# Substitutions in an antibody Fv against a DUF2442 protein

The surface covered by this antibody Fv, on a bacterial DUF2442 domain-containing protein, combined nonpolar helical side chains, a cluster of basic residues and a loop bearing an arginine. All structures and effects described here came from computation, and none was measured in an experiment.

Target sequence: MSSLRAKINNVVVGRDTLNVELADGRVITAPLTWYPTLLQATAKQLRRWKPCGAGTGIHWPDLDYHLSVEGLLRGSPEAEGVTRRLLVDL

Starting Fv: VH: EVQLVESGGGLVQPDGSLRLSCAVSGYSVSSVFRWNWIRQTPGKGLEWVASVVTIDVTNYNPSVKGRITISRDGSKNTFYLQMNSLRAEDTAVYYCAKDRSSSLDESFDVWGQGTLVTVSS VL: DIQLTQSPSSLSASVGDRVTITCRASKSLSDDGVNYLNWYQQKPGRAPKLLIYAASNLQSGVPSRFSGSGSGTHFTLTISSLQPEDFATYYCQQYDIRPLTFGQGTKVEIK

In silico complex, binder last:
């Protein structure tokens, strides 16, 4: 219960990574390539995130896109076709 | 030191096709998140054409969508602009360019020298 | 699409002059203290060179006589003391909304 109740303090979309800082001091870092919706977005769209789900989720209103702390901790990438496309560039 | 060199420009007939190449040195084309093509004409000035992000994610100016494909080849450290159904208004100097610092910013900090494409009218 | 209109279209100035170029956007380029506007310099036969990013941040290697300011729909590029190498055309560019767009340019010529 306590680890799933950790609230989001900050979200930083870097060059290659999505970085999510939690109130309990943990930082979740995920490959940005797991989230094609975020890859399509403008800098402004990505900066305009807000917490949702009582602070346990991330919402990008301009993209109508959501990620949860639970999904980030489990390492759940976006949609099935996304992973296949990521491997093509390698 | 990152360097970009365009090639593949030249004279082409209306409705023809042409592929531009941007050879990248000093940096891996796979490690920079977004690569871009910008073109310039005396009449329209500078115009952003297309971007390719890591993997299959691409963005196009609506003015060229459906006729132009951007792609990259990590094994040759090169990215490309395939142009089809060319028109007189596509006559321009084409530059390739790199985003400055992150996948988010669309400020172009390294540019090639440009390659001229002329569509005969 | 966001239209960017620069003023003046051209100007003549002497070495040592203070030069100010404006860029007006058809929509606000500002959100939560971030300004989605860049400035470039271009010399004849050369590619553009990034000078200022996010309205006010000086790109590495660019002389400190260049500065940018503004917010909303109104932005300025200032050269505090014009040097011989600064005679060029200057462009603003927005990255608030795609397609990315550029201003029409301001040519700075020697008087």
């Amino acid at each position: 219960m306590s680890s799933l109740r950790a609230k989001i303090n900050n979200v930083v979309v870097g060059r290659d990574t999505l970085n999510v800082e939690l109130a309990d001091g943990r930082v979740i870092t995920a490959p940005l390539t797991w989230y094609p919706t975020l890859l399509q977005a403008t800098a402004k769209q990505l900066r305009r995130w807000k917490p949702c789900g009582a602070g346990t989720g991330i919402h990008w209103p301009d993209l109508d896109y959501h990620l949860s702390v639970e999904g980030l901790l489990r390492g759940s990438p976006e949609a099935e076709g996304v992973t296949r496309r990521l491997l093509v560039d390698l | 030191e990152v360097q970009l060199v365009e090639s593949g420009g030249g004279l082409v007939q209306p409705d023809g096709s042409l592929r531009l190449s941007c050879a990248v040195s000093g940096y891996s084309v796979s490690s920079v998140f977004r690569w871009n093509w910008i073109r310039q004409t005396p009449g329209k000035g500078l115009e952003w054409v297309a971007s390719v992000v890591t993997i299959d994610v691409t963005n196009y100016n609506p003015s060229v969508k459906g006729r132009i494909t951007i792609s990259r080849d990590g094994s040759k450290n090169t990215f490309y602009l395939q142009m089809n159904s060319l028109r007189a208004e596509d006559t321009a100097v084409y530059y390739c360019a790199k985003d400055r610092s992150s996948s988010l910013d669309e400020s172009f900090d390294v540019w090639g020298q440009g390659t001229l494409v002329t569509v005969s009218s | 699409d966001i239209q960017l209109t620069q003023s003046p279209s051209s100007l003549s100035a002497s070495v040592g002059d203070r030069v100010t170029i404006t860029c007006r956007a058809s929509k606000s380029l500002s959100d939560d203290g971030v300004n989605y506007l860049n400035w470039y310099q271009q010399k004849p036969g050369r590619a553009p060179k990034l000078l200022i990013y996010a309205a006010s941040n000086l790109q590495s290697g660019v002389p400190s006589r260049f500065s940018g300011s503004g917010s909303g729909t109104h932005f300025t590029l200032t050269i505090s003391s014009l040097q011989p190498e600064d005679f060029a055309t200057y462009y603003c560019q927005q990255y608030d909304i795609r397609p990315l767009t550029f201003g029409q340019g301001t040519k700075v010529e020697i008087k």

Numbering is sequential along each chain and follows no antibody scheme. At the start, heavy-chain CDR-H1 met target Arg15, and CDR-H2 lay over target Leu39 and Gln40. Light-chain Asp31 and Asp96 formed salt bridges with target Arg48 and Lys44, respectively. Each mutant was made from, and compared with, the best design so far, called the template.

## Heavy-chain D56T + light-chain V34K

This mutant was superior by the score and became the template. Heavy-chain position 56 only grazed the target before and after. Light-chain Lys34 rested against target Arg47 as valine had, and the light-chain Asp32 backbone gained a hydrogen bond to that arginine. Heavy-chain contacts with target Leu39 and Gly14 were lost, however, so the contacts did not clearly explain the gain.

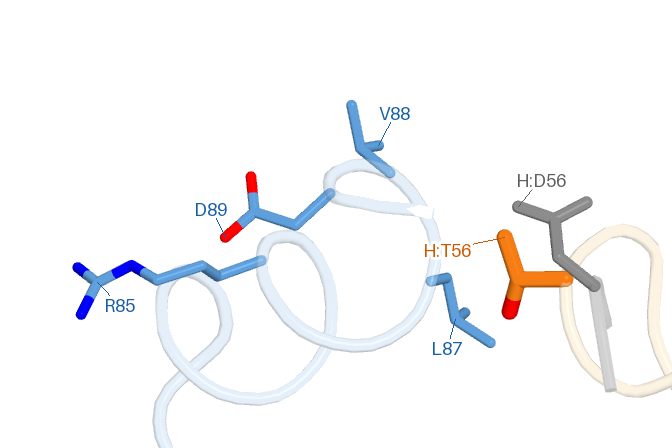
Heavy-chain D56T, with the old side chain in gray, the new one in orange, and target Arg85, Leu87, Val88 and Asp89 in blue. Throughout, dashed lines are the polar contacts of just the one model drawn; the description keeps to bonds found in a majority of the models.

## Heavy-chain R34I + L104H

The pair was predicted to be strongly deleterious. In the template, heavy-chain Leu104 nestled against target Val13 and Leu46, while heavy-chain Arg34 skimmed Leu39 and Ala41. The mutant could not be placed reliably on the target, leaving the responsible substitution unknown.

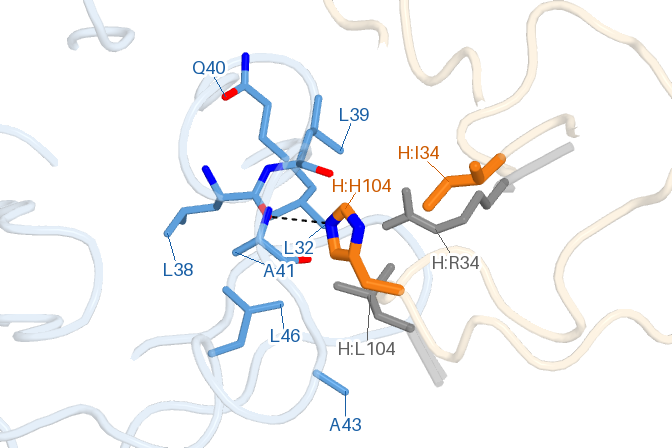
Heavy-chain R34I + L104H near target Leu32, Leu39, Ala41 and Leu46.

## Heavy-chain R34W + L104F + light-chain Y95P

By the score, this combination was far inferior. It put aromatic rings at the same two heavy-chain positions and removed the light-chain tyrosine that lay against target Ala43. No dependable binding mode emerged, so crowding or a proline-distorted CDR-L3 remained only possibilities.

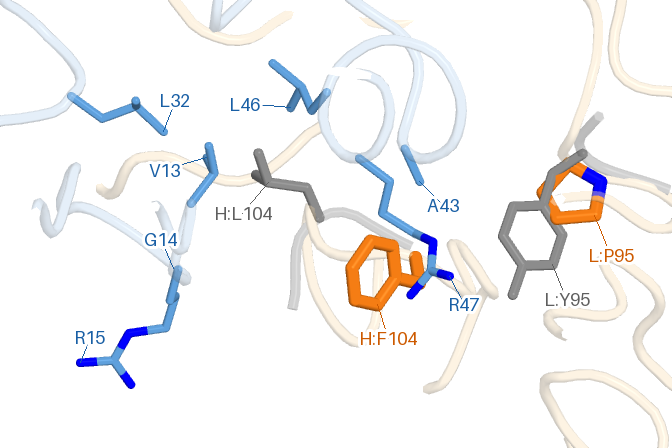
Heavy-chain L104F + light-chain Y95P, overlaid on the template's pose, near target Val13, Ala43 and Leu46.

## Heavy-chain S101V + light-chain Y36W + D96W

These substitutions were predicted to be highly deleterious, and the resulting complex was uncertain. Heavy-chain Ser101 had only brushed target Arg15, but light-chain Tyr36 and Asp96 had both held target Lys44. Tryptophan cannot replace the aspartate's salt bridge, a plausible cost that was not tested alone.

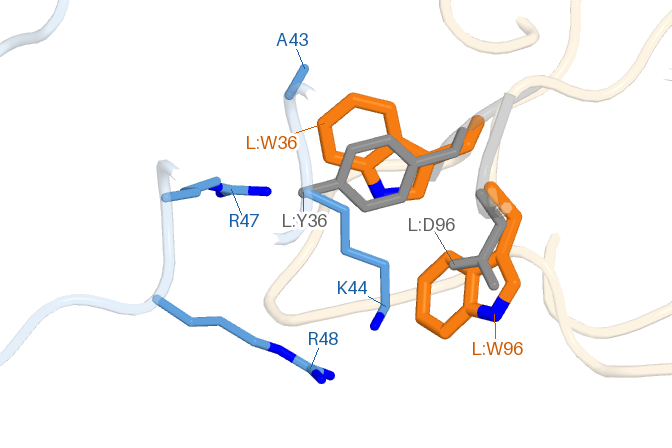
Light-chain Y36W + D96W beside target Ala43, Lys44, Arg47 and Arg48.

## Heavy-chain N59H + S101D + light-chain K34I

The mutant scored as inferior to the template. Heavy-chain His59 and Asp101 made fuller contact with target Gln40 and Arg15, respectively, and light-chain Ile34 stayed against Arg47. Yet the backbone hydrogen bonds from heavy-chain Thr58 to target Gln40 and from light-chain Asp32 to target Arg47 disappeared, perhaps outweighing the added packing.

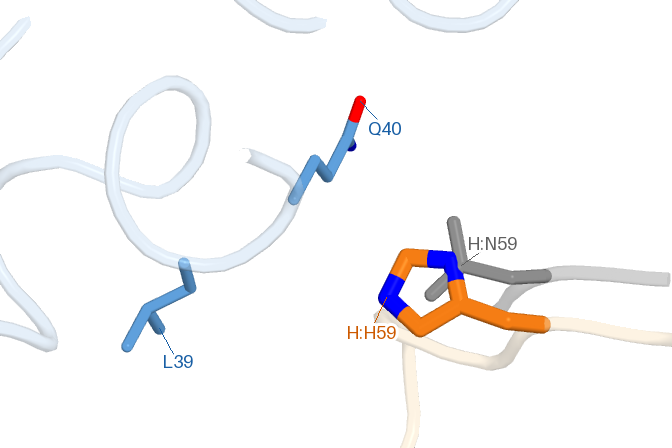
Heavy-chain N59H beside target Leu39 and Gln40.

## Heavy-chain F33L + T54I + T58K

The predicted effect was neutral, and the template was kept. Heavy-chain Leu33 preserved the contact with target Arg15, and Ile54 engaged target Leu39 more fully than threonine had. Heavy-chain Lys58 lacked the backbone hydrogen bond to target Gln40, so a gain and a loss may have cancelled.

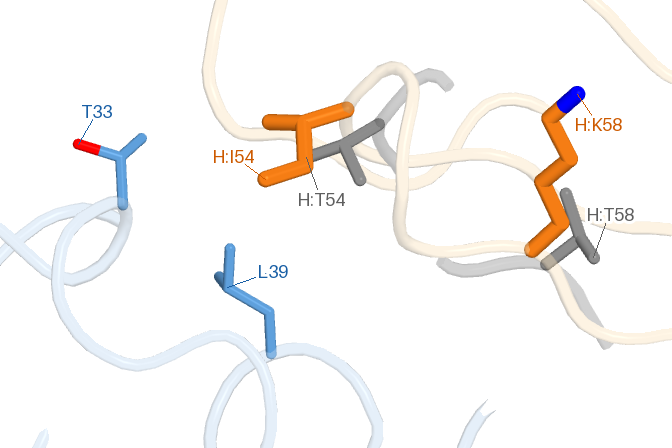
Heavy-chain T54I + T58K with target Thr33 and Leu39.

## Heavy-chain V57N + E106F

This pair was far inferior by the score. Heavy-chain Val57 had sat among target Pro36, Leu39 and Gln40, whereas Glu106 had just reached target Thr42. Asparagine may have covered that patch poorly, or phenylalanine may not have fitted, but there was no trustworthy pose to check.

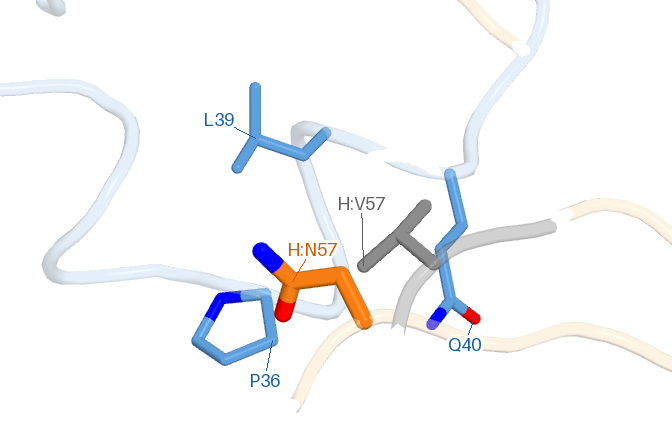
Heavy-chain V57N by target Pro36, Leu39 and Gln40.

## Heavy-chain F33L + V53P

A strongly deleterious effect was predicted. Heavy-chain Leu33 still met target Arg15, but Pro53 gave up valine's contact with target Leu39. Heavy-chain Val57 also left Leu39, and Thr58 lost its bond to target Gln40. Since F33L had appeared in a neutral mutant, disruption of CDR-H2 by proline was the likelier cause, although it was not isolated.

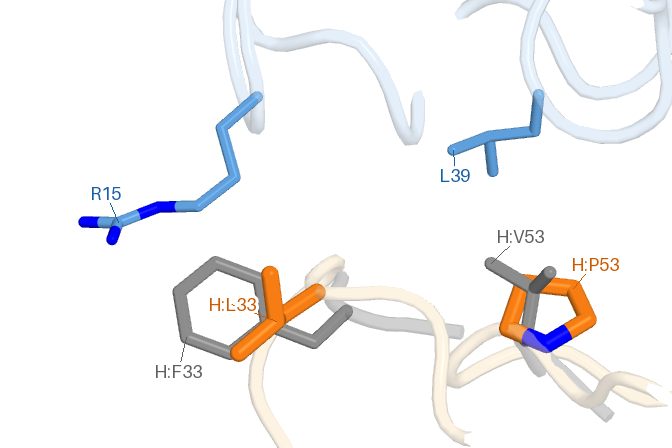
Heavy-chain F33L + V53P with target Arg15 and Leu39.

## Heavy-chain S31P + V57H + L104E

Together these were predicted to be beneficial, and all three were carried forward. Heavy-chain His57 kept valine's packing and added a hydrogen bond to the target Pro36 backbone, which a valine side chain cannot make. Heavy-chain Pro31 reached target Leu90, where serine had made no stable contact, while Glu104 gave up leucine's contacts with target Val13 and Leu46.

The pose also shifted. The backbones of heavy-chain Ser28 and Ser30 now bonded to target Arg15, and light-chain packing on target Ala43 was lost. The new hydrogen bonds may have paid for the lost packing, but no single substitution could be credited.

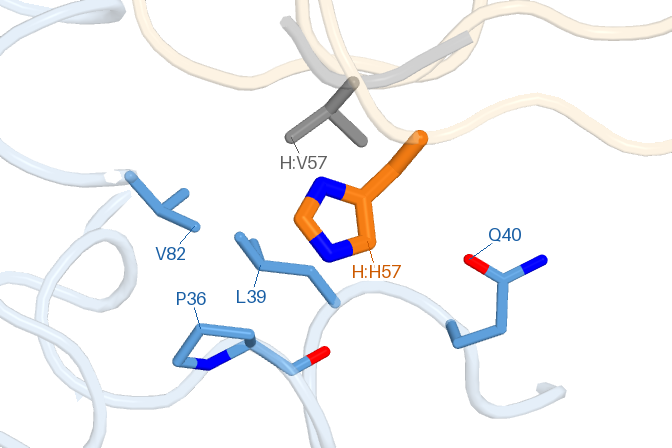
Heavy-chain V57H among target Pro36, Leu39 and Gln40.

## Heavy-chain Y27F + light-chain D31N

The mutant was far inferior by the score and had no reliable placement. Heavy-chain Tyr27 had lain against target Arg15, and light-chain Asp31 had paired with target Arg48 while also contacting Lys44 and Arg47. Removing a negative charge from that basic cluster was a reasonable suspect, though the lost tyrosine hydroxyl could also have mattered.

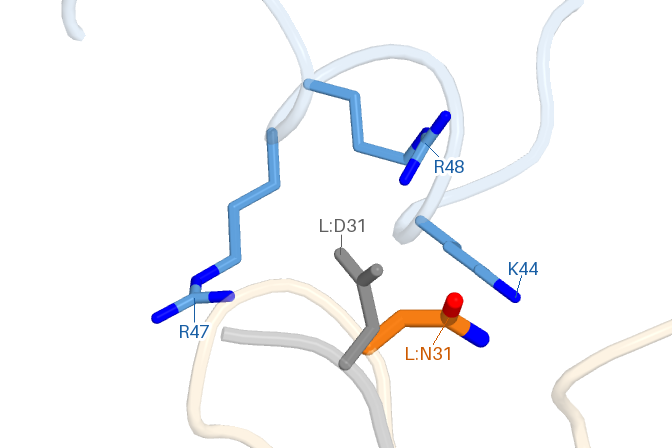
Light-chain D31N, overlaid on the template's pose, with target Lys44, Arg47 and Arg48.

## Heavy-chain T54S + I55P

These substitutions were predicted to be deleterious. Heavy-chain Thr54 had contacted target Leu39 and Leu86, and Ile55 had contacted target Arg85 and Asp89; neither replacement held a persistent contact. CDR-H1 also lost backbone bonds to target Arg15, suggesting that changes in one loop affected the seating of its neighbor.

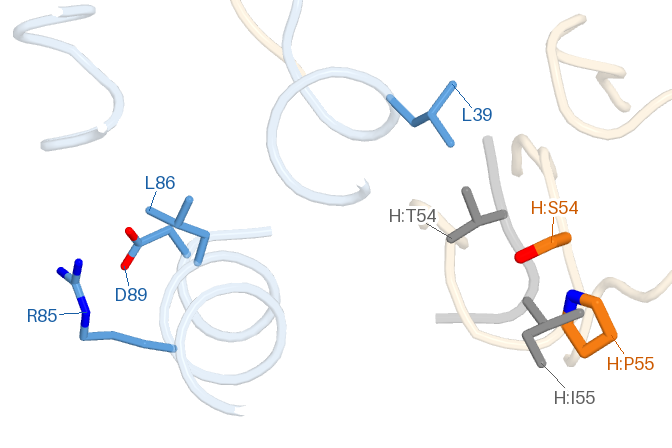
Heavy-chain T54S + I55P near target Leu39, Arg85, Leu86 and Asp89.

## Heavy-chain S103L

Superior by the score, this mutant became the new template. Heavy-chain Ser103 had hydrogen-bonded to the backbone of target Val13, whereas leucine settled against target Leu39 and Leu46. Heavy-chain Val32 gained contact with target Leu32, and Glu104 with target Val13 and Leu46, although Thr54 loosened from target Leu39. Here the gain belonged to one substitution, probably because covering nonpolar surface was worth more than serine's hydrogen bond.

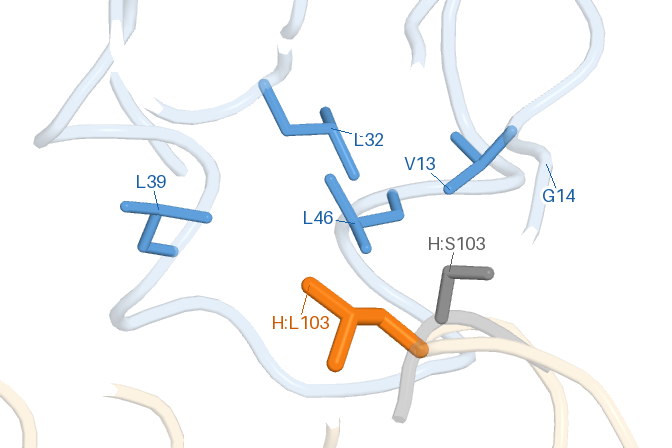
Heavy-chain S103L among target Val13, Leu32, Leu39 and Leu46.

## Heavy-chain T54F

Phenylalanine here was predicted to be deleterious. It packed against target Thr33 and Leu39, where threonine had made only glancing contacts. However, heavy-chain Ser28 and Val32 lost their backbone bonds to target Arg15, and Pro31 left target Asp16. The large ring apparently gained its local contacts at the expense of CDR-H1.

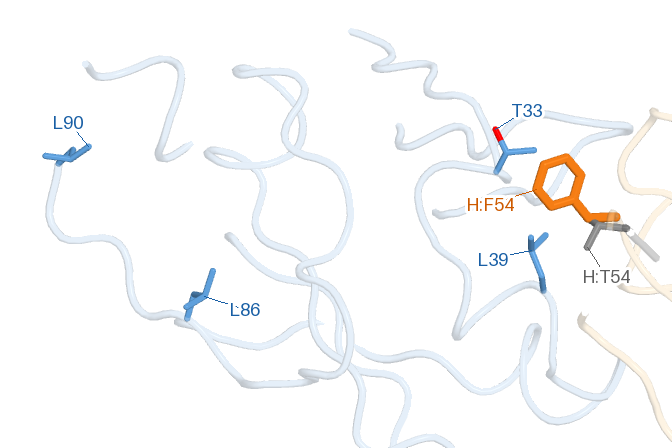
Heavy-chain T54F near target Thr33, Leu39, Leu86 and Leu90.

## Heavy-chain P31D + L103R

The score marked this pair as far inferior. Heavy-chain Asp31 lost proline's contact with target Asp16, possibly through charge repulsion. Heavy-chain Arg103 left target Leu39 and bonded to the backbones of Gly14 and Arg15, while heavy-chain Ser28 and Val32 lost their own bonds to Arg15. This mutant alone could not separate the two effects.

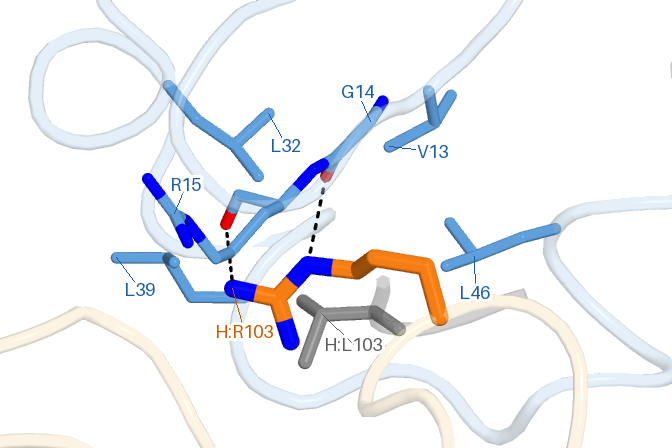
Heavy-chain L103R with target Gly14, Arg15, Leu39 and Leu46.

## Heavy-chain S28M + V32L + T58I

This set was predicted to be severely deleterious. All three original heavy-chain residues had made backbone hydrogen bonds, Ser28 and Val32 to target Arg15 and Thr58 to target Gln40. Val32 had also fitted against target Asp16, Leu32 and Leu39. Larger side chains might have displaced those backbones, but the mutant's pose was too uncertain to tell.

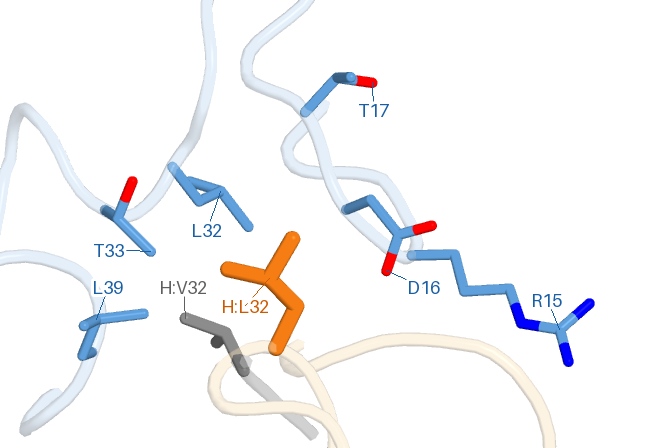
Heavy-chain V32L beside target Arg15, Asp16, Leu32 and Leu39.

## Heavy-chain F33D + E104Y + light-chain R98I

The result was far inferior by the score, with no credible complex. Heavy-chain Phe33 had leaned on target Arg15, and Glu104 on target Val13 and Leu46. Light-chain Arg98 had hydrogen-bonded to the backbones of target Gln40 and Ala41, which isoleucine's side chain cannot do. Any of the three changes could have contributed.

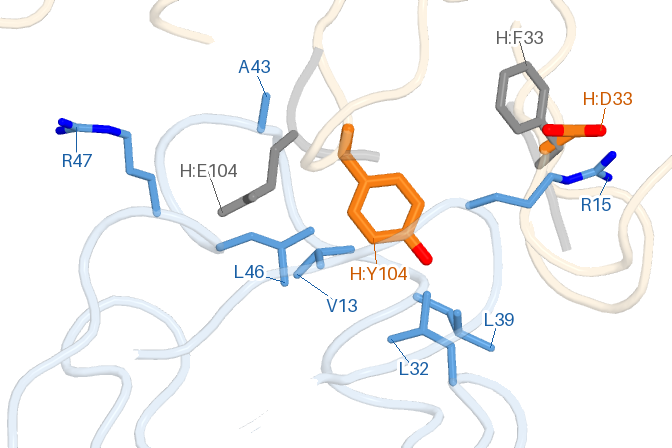
Heavy-chain F33D + E104Y, overlaid on the template's pose, near target Val13, Arg15 and Leu46.

## Heavy-chain L103R

On its own, this substitution was predicted to be strongly deleterious, so a large loss did not require P31D. Arginine touched target Val13, Gly14, Leu32 and Leu46 and bonded to the Arg15 backbone, but abandoned Leu39. CDR-H1 again lost backbone bonds to target Arg15, along with the contact from Pro31 to target Asp16. A long, charged side chain probably suited this nonpolar patch poorly and unseated the adjacent loop.

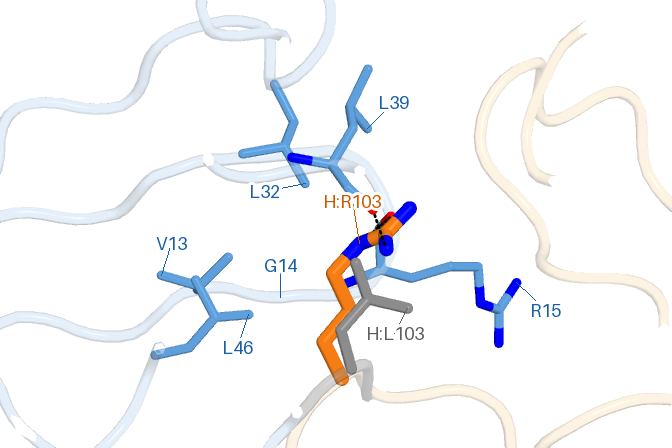
Heavy-chain L103R among target Val13, Gly14, Arg15, Leu32, Leu39 and Leu46.

## The resulting design and what the predictions favored

The best design was the template established by S103L, far superior to the start by the score and with a confidently predicted interface. It carried heavy-chain S31P + D56T + V57H + S103L + L104E and light-chain V34K.

Final Fv: VH: EVQLVESGGGLVQPDGSLRLSCAVSGYSVSPVFRWNWIRQTPGKGLEWVASVVTITHTNYNPSVKGRITISRDGSKNTFYLQMNSLRAEDTAVYYCAKDRSSLEDESFDVWGQGTLVTVSS VL: DIQLTQSPSSLSASVGDRVTITCRASKSLSDDGKNYLNWYQQKPGRAPKLLIYAASNLQSGVPSRFSGSGSGTHFTLTISSLQPEDFATYYCQQYDIRPLTFGQGTKVEIK

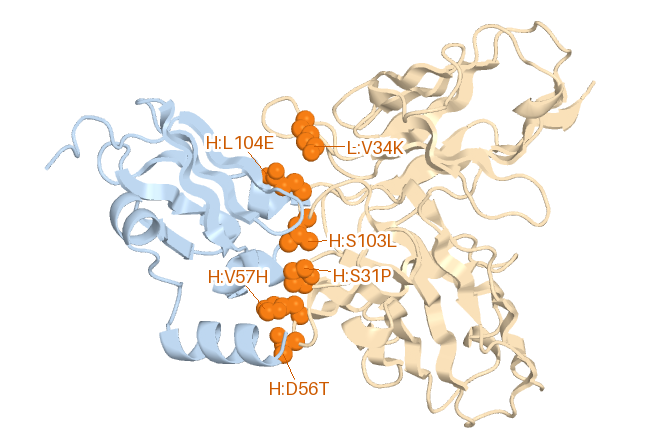
The whole final complex, with the target in pale blue, the binder in pale orange and the side chains that differ from the start as orange spheres.

On the target's nonpolar patch, the predictions favored moderately sized aliphatic side chains: heavy-chain Leu103 against target Leu39 and Leu46, supported by heavy-chain Val32 and Val53. Only S103L was shown to help on its own. Heavy-chain His57, which arrived with other substitutions, combined packing with a hydrogen bond at target Pro36.

Around that patch, they favored the CDR-H1 backbone bonding to target Arg15, with heavy-chain Tyr27 and Phe33 alongside, and the heavy-chain Thr58 backbone bonding to target Gln40. The preferred designs also kept acidic light-chain Asp31 and Asp96 opposite target Arg48 and Lys44, and light-chain Arg98 as a hydrogen-bond donor to the target backbone.

The predictions disfavored arginine at heavy-chain position 103 and phenylalanine at 54. Combined mutants argued more tentatively against prolines in CDR-H2, rings at heavy-chain position 104 and removal of the light-chain salt bridges. Extra local contact was repeatedly a poor trade when it came with the loss of backbone hydrogen bonds elsewhere.